Changes to a minibinder against a BD1-7 clade PBP domain protein

The target is a PBP domain-containing protein from a BD1-7 clade bacterium, and the binder is a 70-residue design with three helices.

Target sequence: MQWIKVISLSLIVGLSMIPSAYANVVVVTHPDNKNMVDLVEIRRMFLGKTKTWDDGSKVQPADLDAGQPGRDTFLKQVVRKSESSLNSYWARMLFSSKGKPPRQFVSPMAMQEWLIKTPGAIGYVDQADLNPSVKVLLVLE

Starting binder sequence: QNNRSFMEFLEAVAEELKKFGVTEKEREKLAELLLERLDSTPDRNYEELFEWMVKQMEEFKKKKSKSFQQ

This is the structural model for those sequences.
């Protein structure tokens, strides 16, 4: 009788202490995009500094709304700017007509539905949200 | 507030700037004024902030008019 109660209590505590699975953020693009890029070029695309792929097609960067899975990781590892620094950057770029921030999406699902329809698009998602119809360019560590 | 609302606000201000014929130096100063205002004001009412930005643009225009008259 007591052994059953102890086992049940241990199971409940064990389940409640399981951390969320580590999920990598993946950089994704339109399924027909044959271009290859590294982190340096991806960062430049998301900062509006690179506007064309090597094949000459237009880069169309996509971002997620604040709080969406994977966004904090992407900003930290790829953009490498604080939120306030990024706000400063886009204020100056927009006011000087030197570029526009990435198009923003409410969810990974909405972004990837757009990516599939948009040649030259580039975005990112938490790997757990990956749509099998988009192409993975890079897995962030 | 979400980062989409902030980016929409910035785009609206940038579109309005086209109407005022401001120089690149004036655009840089306006960006600095906005960022300073955002640092000093914890509540973000983008309608009030937009109107405040328009007033800053009008002040630059007003200073130009006084300079040419003198």
């Amino acid at each position: 009788m007591q052994w059953i109660k102890v086992i049940s209590l241990s199971l409940i505590v064990g389940l409640s202490m399981i951390p969320s699975a580590y999920a990598n953020v993946v950089v994704v693009t339109h399924p027909d995009n044959k271009n290859m890029v590294d982190l340096v070029e991806i960062r430049r695309m998301f900062l509006g500094k690179t506007k064309t792929w090597d094949d000459g097609s237009k880069v169309q960067p996509a971002d997620l709304d604040a709080g969406q899975p994977g966004r904090d990781t992407f900003l930290k590892q790829v953009v490498r700017k604080s939120e306030s620094s990024l706000n400063s950057y886009w204020a100056r770029m927009l006011f000087s007509s030197k570029g526009k921030p990435p198009r923003q999406f409410v969810s990974p699902m909405a972004m990837q539905e757009w990516l599939i329809k948009t040649p030259g698009a580039i975005g990112y998602v938490d790997q757990a949200d990956l749509n099998p119809s988009v192409k993975v360019l890079l897995v962030l560590e | 507030q979400n980062n989409r609302s902030f980016m929409e606000f910035l785009e609206a201000v940038a579109e309005e700037l086209k109407k005022f014929g401001v120089t690149e130096k004036e655009r840089e100063k306006l960006a600095e004024l906005l960022l300073e205002r955002l640092d000093s004001t914890p509540d973000r009412n983008y309608e009030e902030l937009f109107e405040w930005m328009v007033k800053q643009m009008e002040e630059f225009k007003k200073k130009k008019s006084k300079s040419f008259q003198q």

The site centres on a helical stretch of the target, Leu86 to Ser96, which presents Trp90, Ala91, Leu94 and Phe95 beside the polar Asn87, Ser88 and Arg92. Nearby are the target's Asp65 and Pro101, in loops, and Gln104, in a strand. All structures and binding outcomes here are computed, and none is measured in an assay. Below, residues belong to the binder unless marked as the target's.

The first mutant, Phe6His, is set against the starting design, and the predicted advantage goes to the start by a wide margin. Phe6, in helix 1, rests against target Asn87, whereas the histidine version cannot be placed reliably. A smaller, more polar ring may cover this spot poorly.

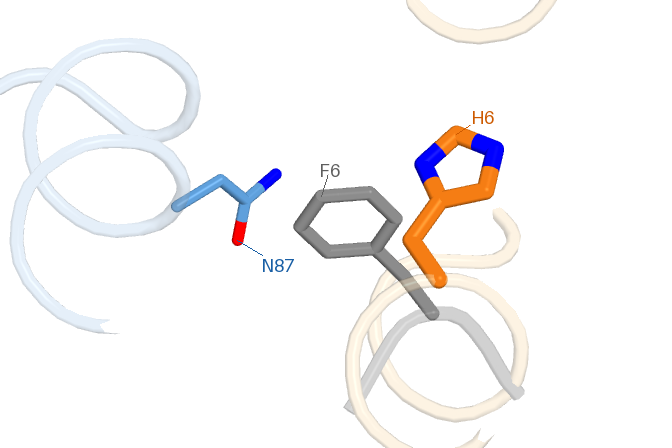
Phe6His beside target Asn87, with the old side chain in gray, the new one in orange and target residues in blue. Only one of the repeated predictions is pictured each time, with dashes for its possible hydrogen bonds; the description keeps to bonds found in a majority of the models.

With Arg27Phe in place, predicted binding is far weaker than for the starting design. Arg27, in helix 2, lies against target Phe95 and hydrogen bonds to its backbone. Phenylalanine can neither donate that bond nor bend like arginine, which may be why no dependable binding mode emerges.

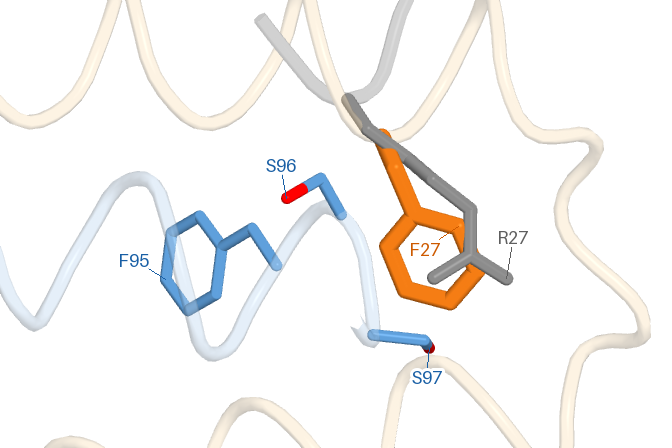
Arg27Phe with target Phe95, Ser96 and Ser97.

In this binder, Phe6Tyr with Leu35Phe sharply reduces predicted binding. The original residues touch target Asn87 and, from helix 2, target Ser88. Both replacements add bulk, but the mutant's position on the target is too uncertain to show whether either is at fault.

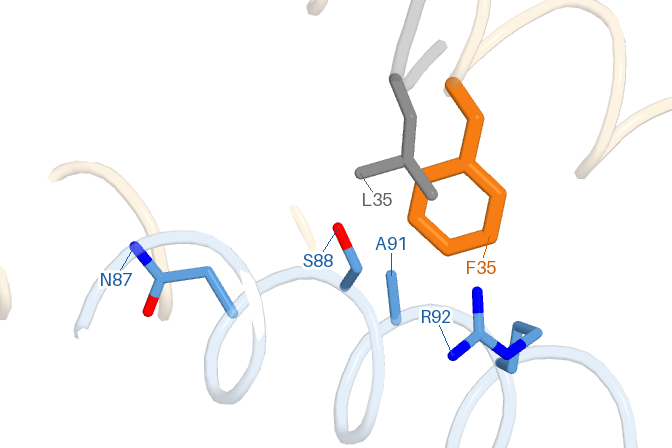
Leu35Phe with target Asn87, Ser88, Ala91 and Arg92.

When it comes to Ser5Thr, predicted binding gets better. Ser5, in the loop before helix 1, has no lasting contact, while threonine hydrogen bonds to target Gln104 and rests against it. Arg4 also reaches target Val106. The added methyl group probably supplies packing and helps orient the hydroxyl. This mutant becomes the best design so far.

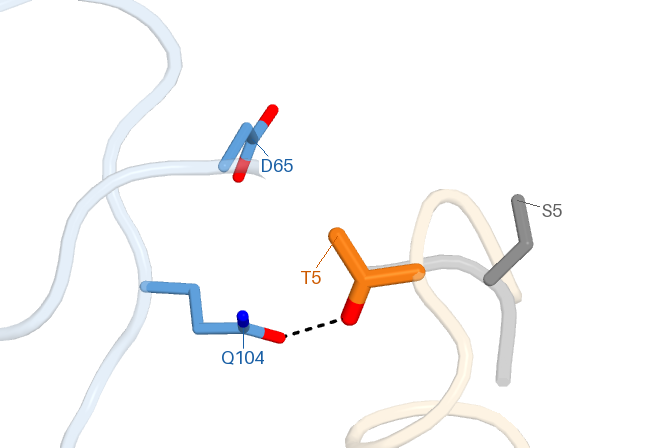
Ser5Thr with target Asp65 and Gln104.

Comparing Leu35Phe alone with the best design so far, the predicted advantage stays with the latter. Leucine touches target Ser88 and Ala91 here, and phenylalanine adds target Asn87. However, Arg4 leaves target Val106 and Leu30 leaves target Phe95, so in this background the ring may gain local contact by shifting the binder.

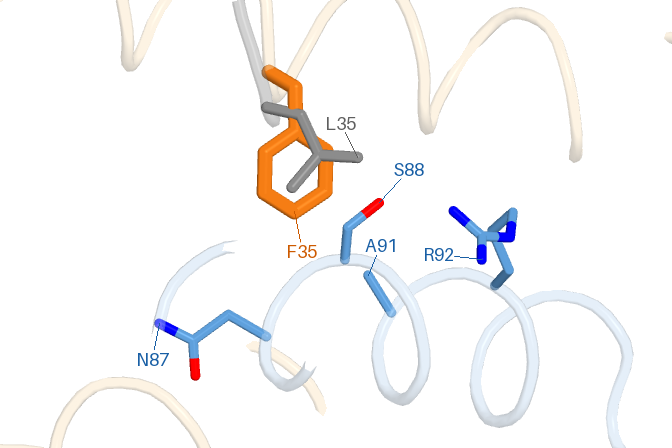
Leu35Phe with target Asn87, Ser88, Ala91 and Arg92.

With Arg4Tyr and Glu11Ile in place, binding is predicted to be much weaker. Arg4 forms a salt bridge with target Asp65, bonds to the backbone of target Gln104 and touches target Val106, and uncharged tyrosine keeps none of this. In helix 1, Ile11 retains glutamate's contact with target Leu94 but not with target Pro101. Either loss could contribute.

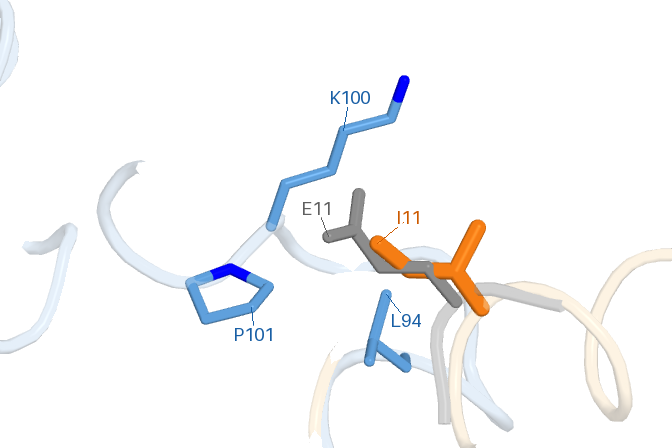
Glu11Ile with target Leu94, Lys100 and Pro101.

The pair Leu17Ile and Leu30Glu greatly reduces predicted binding. Both leucines, in helices 1 and 2 respectively, lie against target Phe95. Ile17 still does, but Glu30 only grazes it and Leu10 loses it, although Glu24 gains a salt bridge to target Lys98. A carboxylate is plausibly a poor neighbour for this ring, though the isoleucine may share the blame.

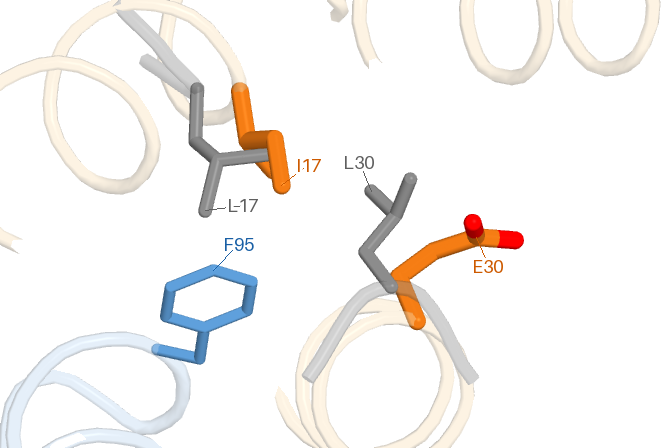
Leu17Ile and Leu30Glu around target Phe95.

For Glu11Lys with Leu30Met, predicted binding stays about where it was. Lysine touches target Leu94 and Pro101 as glutamate does, suggesting that the side chain's carbon stem matters more than its charge. Methionine preserves the nonpolar contact with target Phe95. New salt bridges, Glu24 to target Lys98 and Glu32 to target Arg92, bring no net gain, and the changes are not kept.

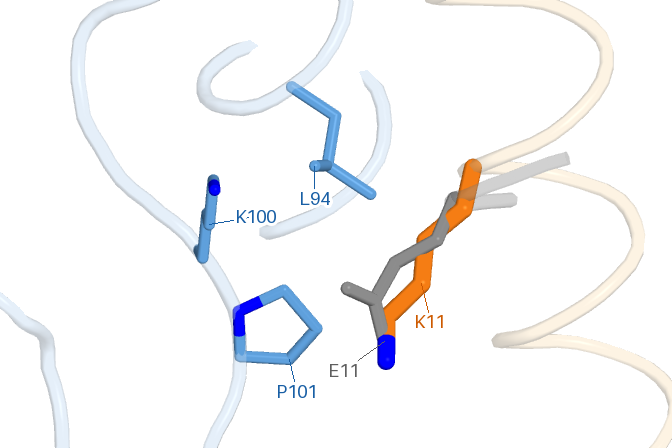
Glu11Lys with target Leu94, Lys100 and Pro101.

Phe6Asn with Leu30Phe, against the best design so far, gives a large predicted advantage to the existing design. Phe30 still meets target Phe95, but the small, polar Asn6 no longer holds target Asn87. Met7 also loses target Trp90, and Leu10 loses target Leu94. Helix 1 appears to sit less well, through either change or both.

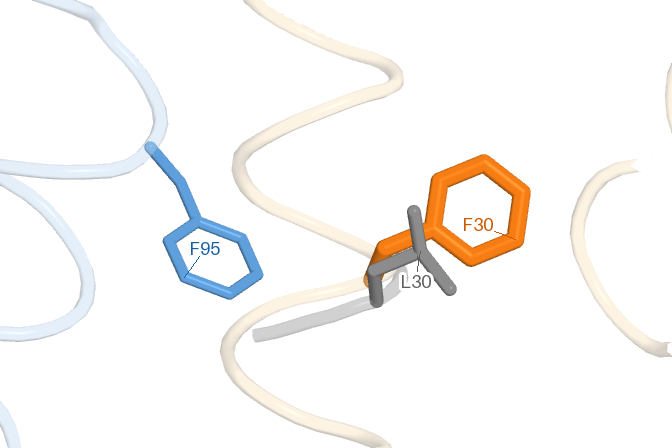
Leu30Phe beside target Phe95.

With Met7Tyr and Ala31Leu in place, predicted binding is stronger. In helix 1, Tyr7 keeps methionine's contacts with target Trp90, Pro101 and Gln104 and gives up target Leu86. In helix 2, alanine touches only target Phe95, while leucine also spans target Ala91 and Arg92. Leu10 and Leu30 lose target Phe95. The larger side chains may fill the interface better, though their separate shares are unknown. Both are carried forward.

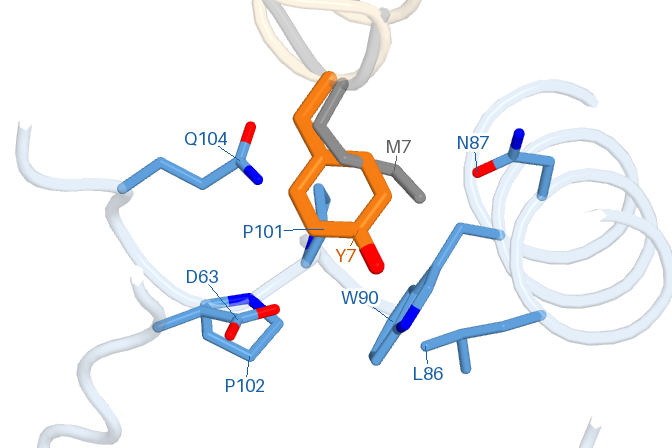
Met7Tyr with target residues including Leu86, Trp90, Pro101 and Gln104.

In this binder, Leu31Ile does not appreciably alter predicted binding. Isoleucine keeps target Arg92 and Phe95 but misses target Ala91. Elsewhere, Arg4 loses target Asp65 and Val106, while Thr5 meets target Asp65, the Phe6 backbone bonds to target Gln104, and Tyr7 bonds to target Asp63. These exchanges seem to balance, and leucine stays.

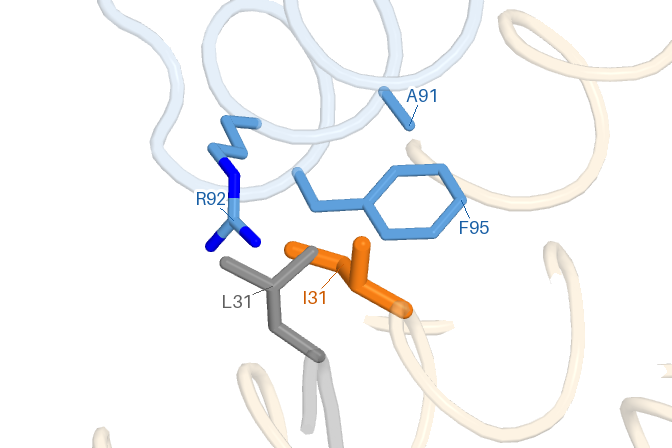
Leu31Ile with target Ala91, Arg92 and Phe95.

Turning to Leu10Gln with Leu31Tyr, predicted binding gets far worse. Leu10, in helix 1, sits among target Trp90, Ala91 and Leu94, and Leu31 covers target Ala91, Arg92 and Phe95. The mutant has no trustworthy placement. An amide in a greasy patch and a large ring in leucine's space are both possible causes.

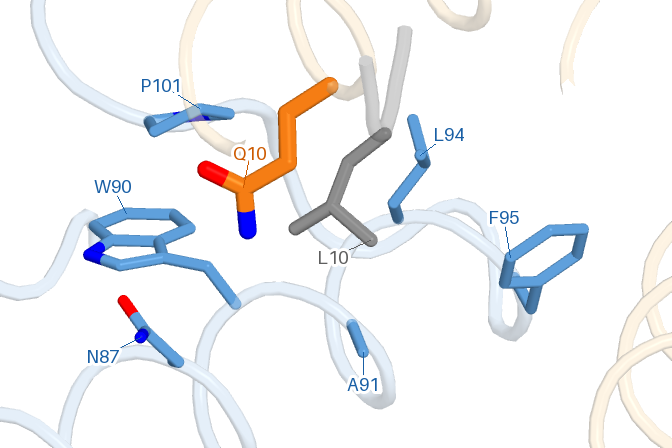
Leu10Gln with target residues including Trp90, Ala91 and Leu94.

When Phe6Trp with Val13Ile meets the best design so far, the predicted advantage lies heavily with the latter. Tryptophan only brushes target Asn87, while Ile13, in helix 1, touches target Phe95 as valine does. Despite new contacts along that helix, Thr5 loses target Gln104 and Arg4 loses target Val106. Extra bulk at either position may displace the loop.

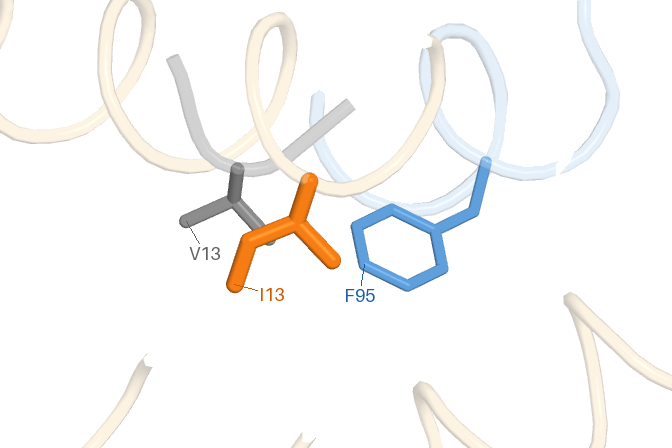
Val13Ile beside target Phe95.

With Tyr7Phe in place, predicted binding is weaker. Both rings lie against target Trp90, Pro101 and Gln104, so the contacts do not explain the difference. Only the hydroxyl is removed, which suggests that it contributes, perhaps through the polar surroundings that include target Asp63.

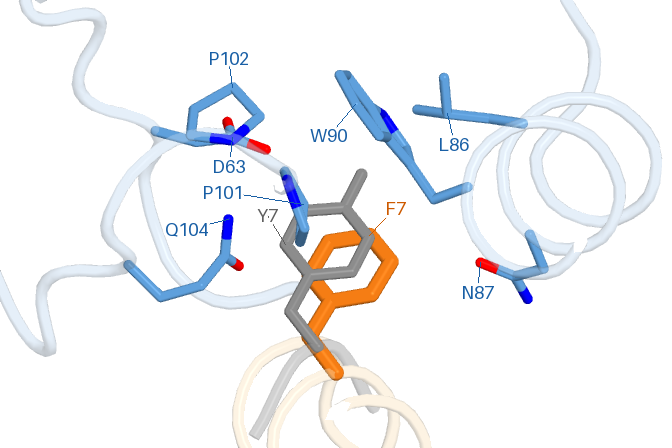
Tyr7Phe with target residues including Asp63, Trp90, Pro101 and Gln104.

Combining Arg4Lys with Leu31His strongly reduces predicted binding. Arg4 pairs with target Asp65 and touches target Val106, and Leu31 covers target Ala91, Arg92 and Phe95, but the mutant cannot be positioned with any certainty. It shortens the charged side chain and puts a polar ring in a largely nonpolar spot, and either could be costly.

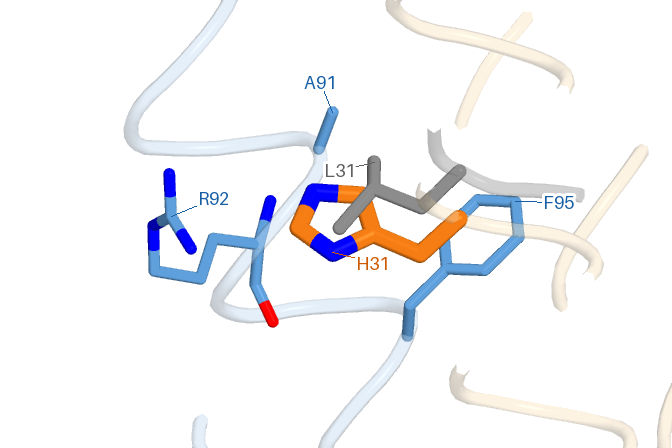
Leu31His with target Ala91, Arg92 and Phe95.

As for Leu10Tyr with Leu31Val, predicted binding gets much worse, again without a reliable arrangement of the complex. Tyrosine may crowd the space leucine fills by target Trp90, Ala91 and Leu94, while valine may fall short of target Ala91 and Arg92. The two effects cannot be separated.

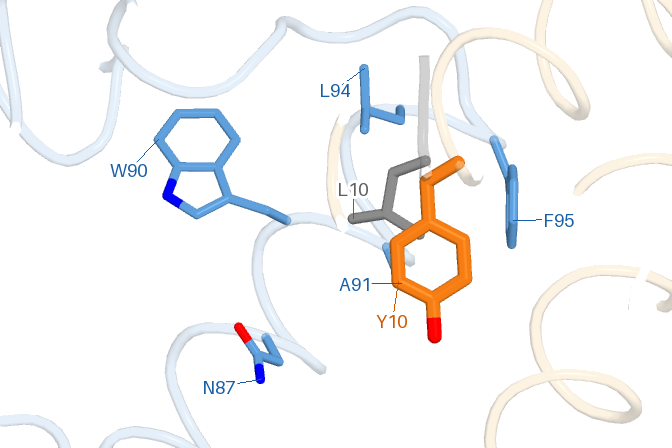
Leu10Tyr with target residues including Trp90, Ala91 and Leu94.

Arg4Lys alone, against the best design so far, leaves the existing design with a large predicted advantage. Lysine keeps the charge but holds neither target Asp65 nor target Val106. Arginine's longer reach and flat, multiply hydrogen-bonding tip probably matter. Still, Leu31Ile loses the same contacts and ties, so the salt bridge may not be the whole explanation.

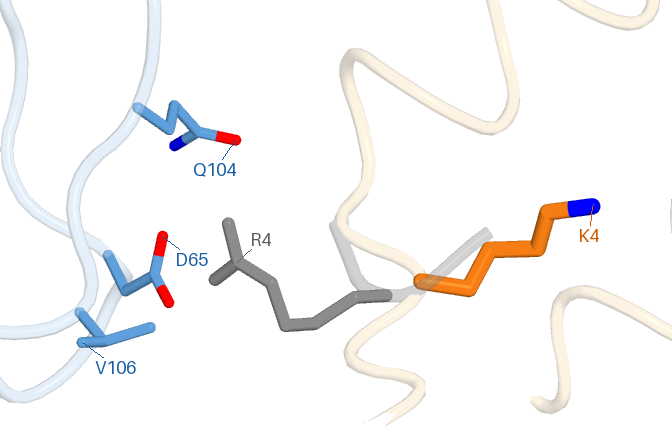
Arg4Lys with target Asp65, Gln104 and Val106.

With Leu35Phe and Lys63Glu in place, predicted binding is stronger. Leu35 now touches only target Ser88, and phenylalanine adds target Asn87 and Ala91. Leu10 regains target Phe95, and Glu28 forms a salt bridge with target Arg92. Position 63, in helix 3, has no stable target contact before or after. Since Leu35Phe alone fares worse in the earlier background, the gain may depend on Tyr7 and Leu31, on an indirect effect of Glu63, or on both. Both changes are kept.

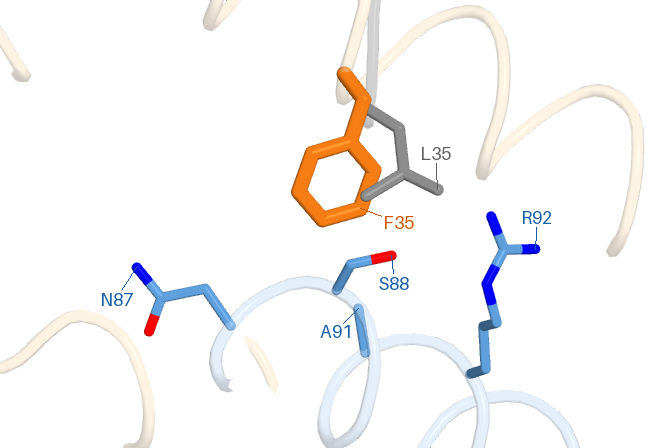
Leu35Phe with target Asn87, Ser88, Ala91 and Arg92.

In this binder, Val13Ile with Asp39Lys markedly reduces predicted binding. Position 13 still touches target Phe95, and position 39, in helix 2, stays clear of the target. Thr5 loses target Gln104 and Leu10 loses target Trp90, although Asn3, Arg4 and Tyr7 make new hydrogen bonds. Both mutants containing Ile13 detach Thr5, hinting that the extra carbon shifts helix 1, but neither tests it alone.

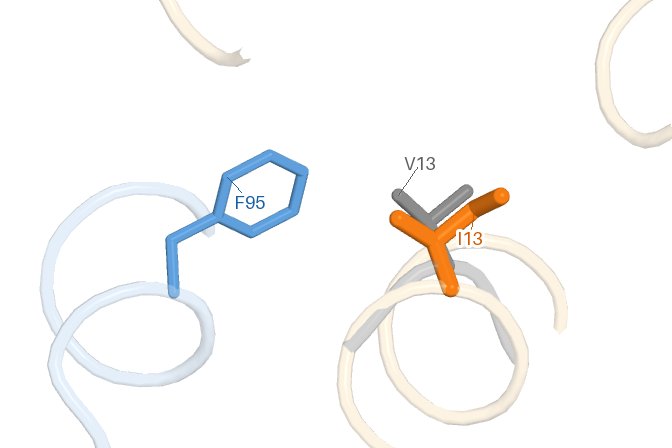
Val13Ile beside target Phe95.

The best design overall carries Ser5Thr, Met7Tyr, Ala31Leu, Leu35Phe and Lys63Glu. It is predicted to bind far better than the starting design, and its interface is modelled with confidence.

Final binder sequence: QNNRTFYEFLEAVAEELKKFGVTEKEREKLLELLFERLDSTPDRNYEELFEWMVKQMEEFKKEKSKSFQQ

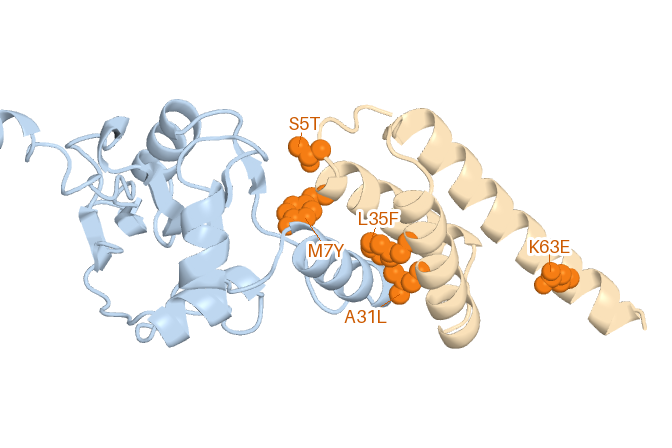
The whole final complex, with the target in pale blue, the binder in pale orange and side chains that differ from the start as orange spheres.

For this target, the predictions favor a closely fitted nonpolar face around its Phe95, supplied by Leu10, Val13, Leu17, Leu31, Leu34, Met53 and the side chain of Arg27. Leu10 also covers target Trp90, Ala91 and Leu94. Position 31 suits leucine or isoleucine, and position 11 appears to accept a long side chain of either charge. At the N-terminal end, the predictions favor arginine at 4 for target Asp65, threonine at 5 for target Gln104, phenylalanine at 6 for target Asn87, and tyrosine, hydroxyl included, at 7 for target Trp90 and Pro101. Phenylalanine at 35, over target Asn87, Ser88 and Ala91, is favored only in the company of the other retained changes.

The clearest things to avoid, each predicted to be harmful alone, are lysine at 4, histidine at 6, phenylalanine at 27 and, less severely, phenylalanine at 7. Paired changes also argue, less firmly, against other replacements at 6, extra bulk at 13, and polar or large aromatic side chains at 10 and 31. Added salt bridges or hydrogen bonds do not by themselves raise predicted binding when existing contacts slip.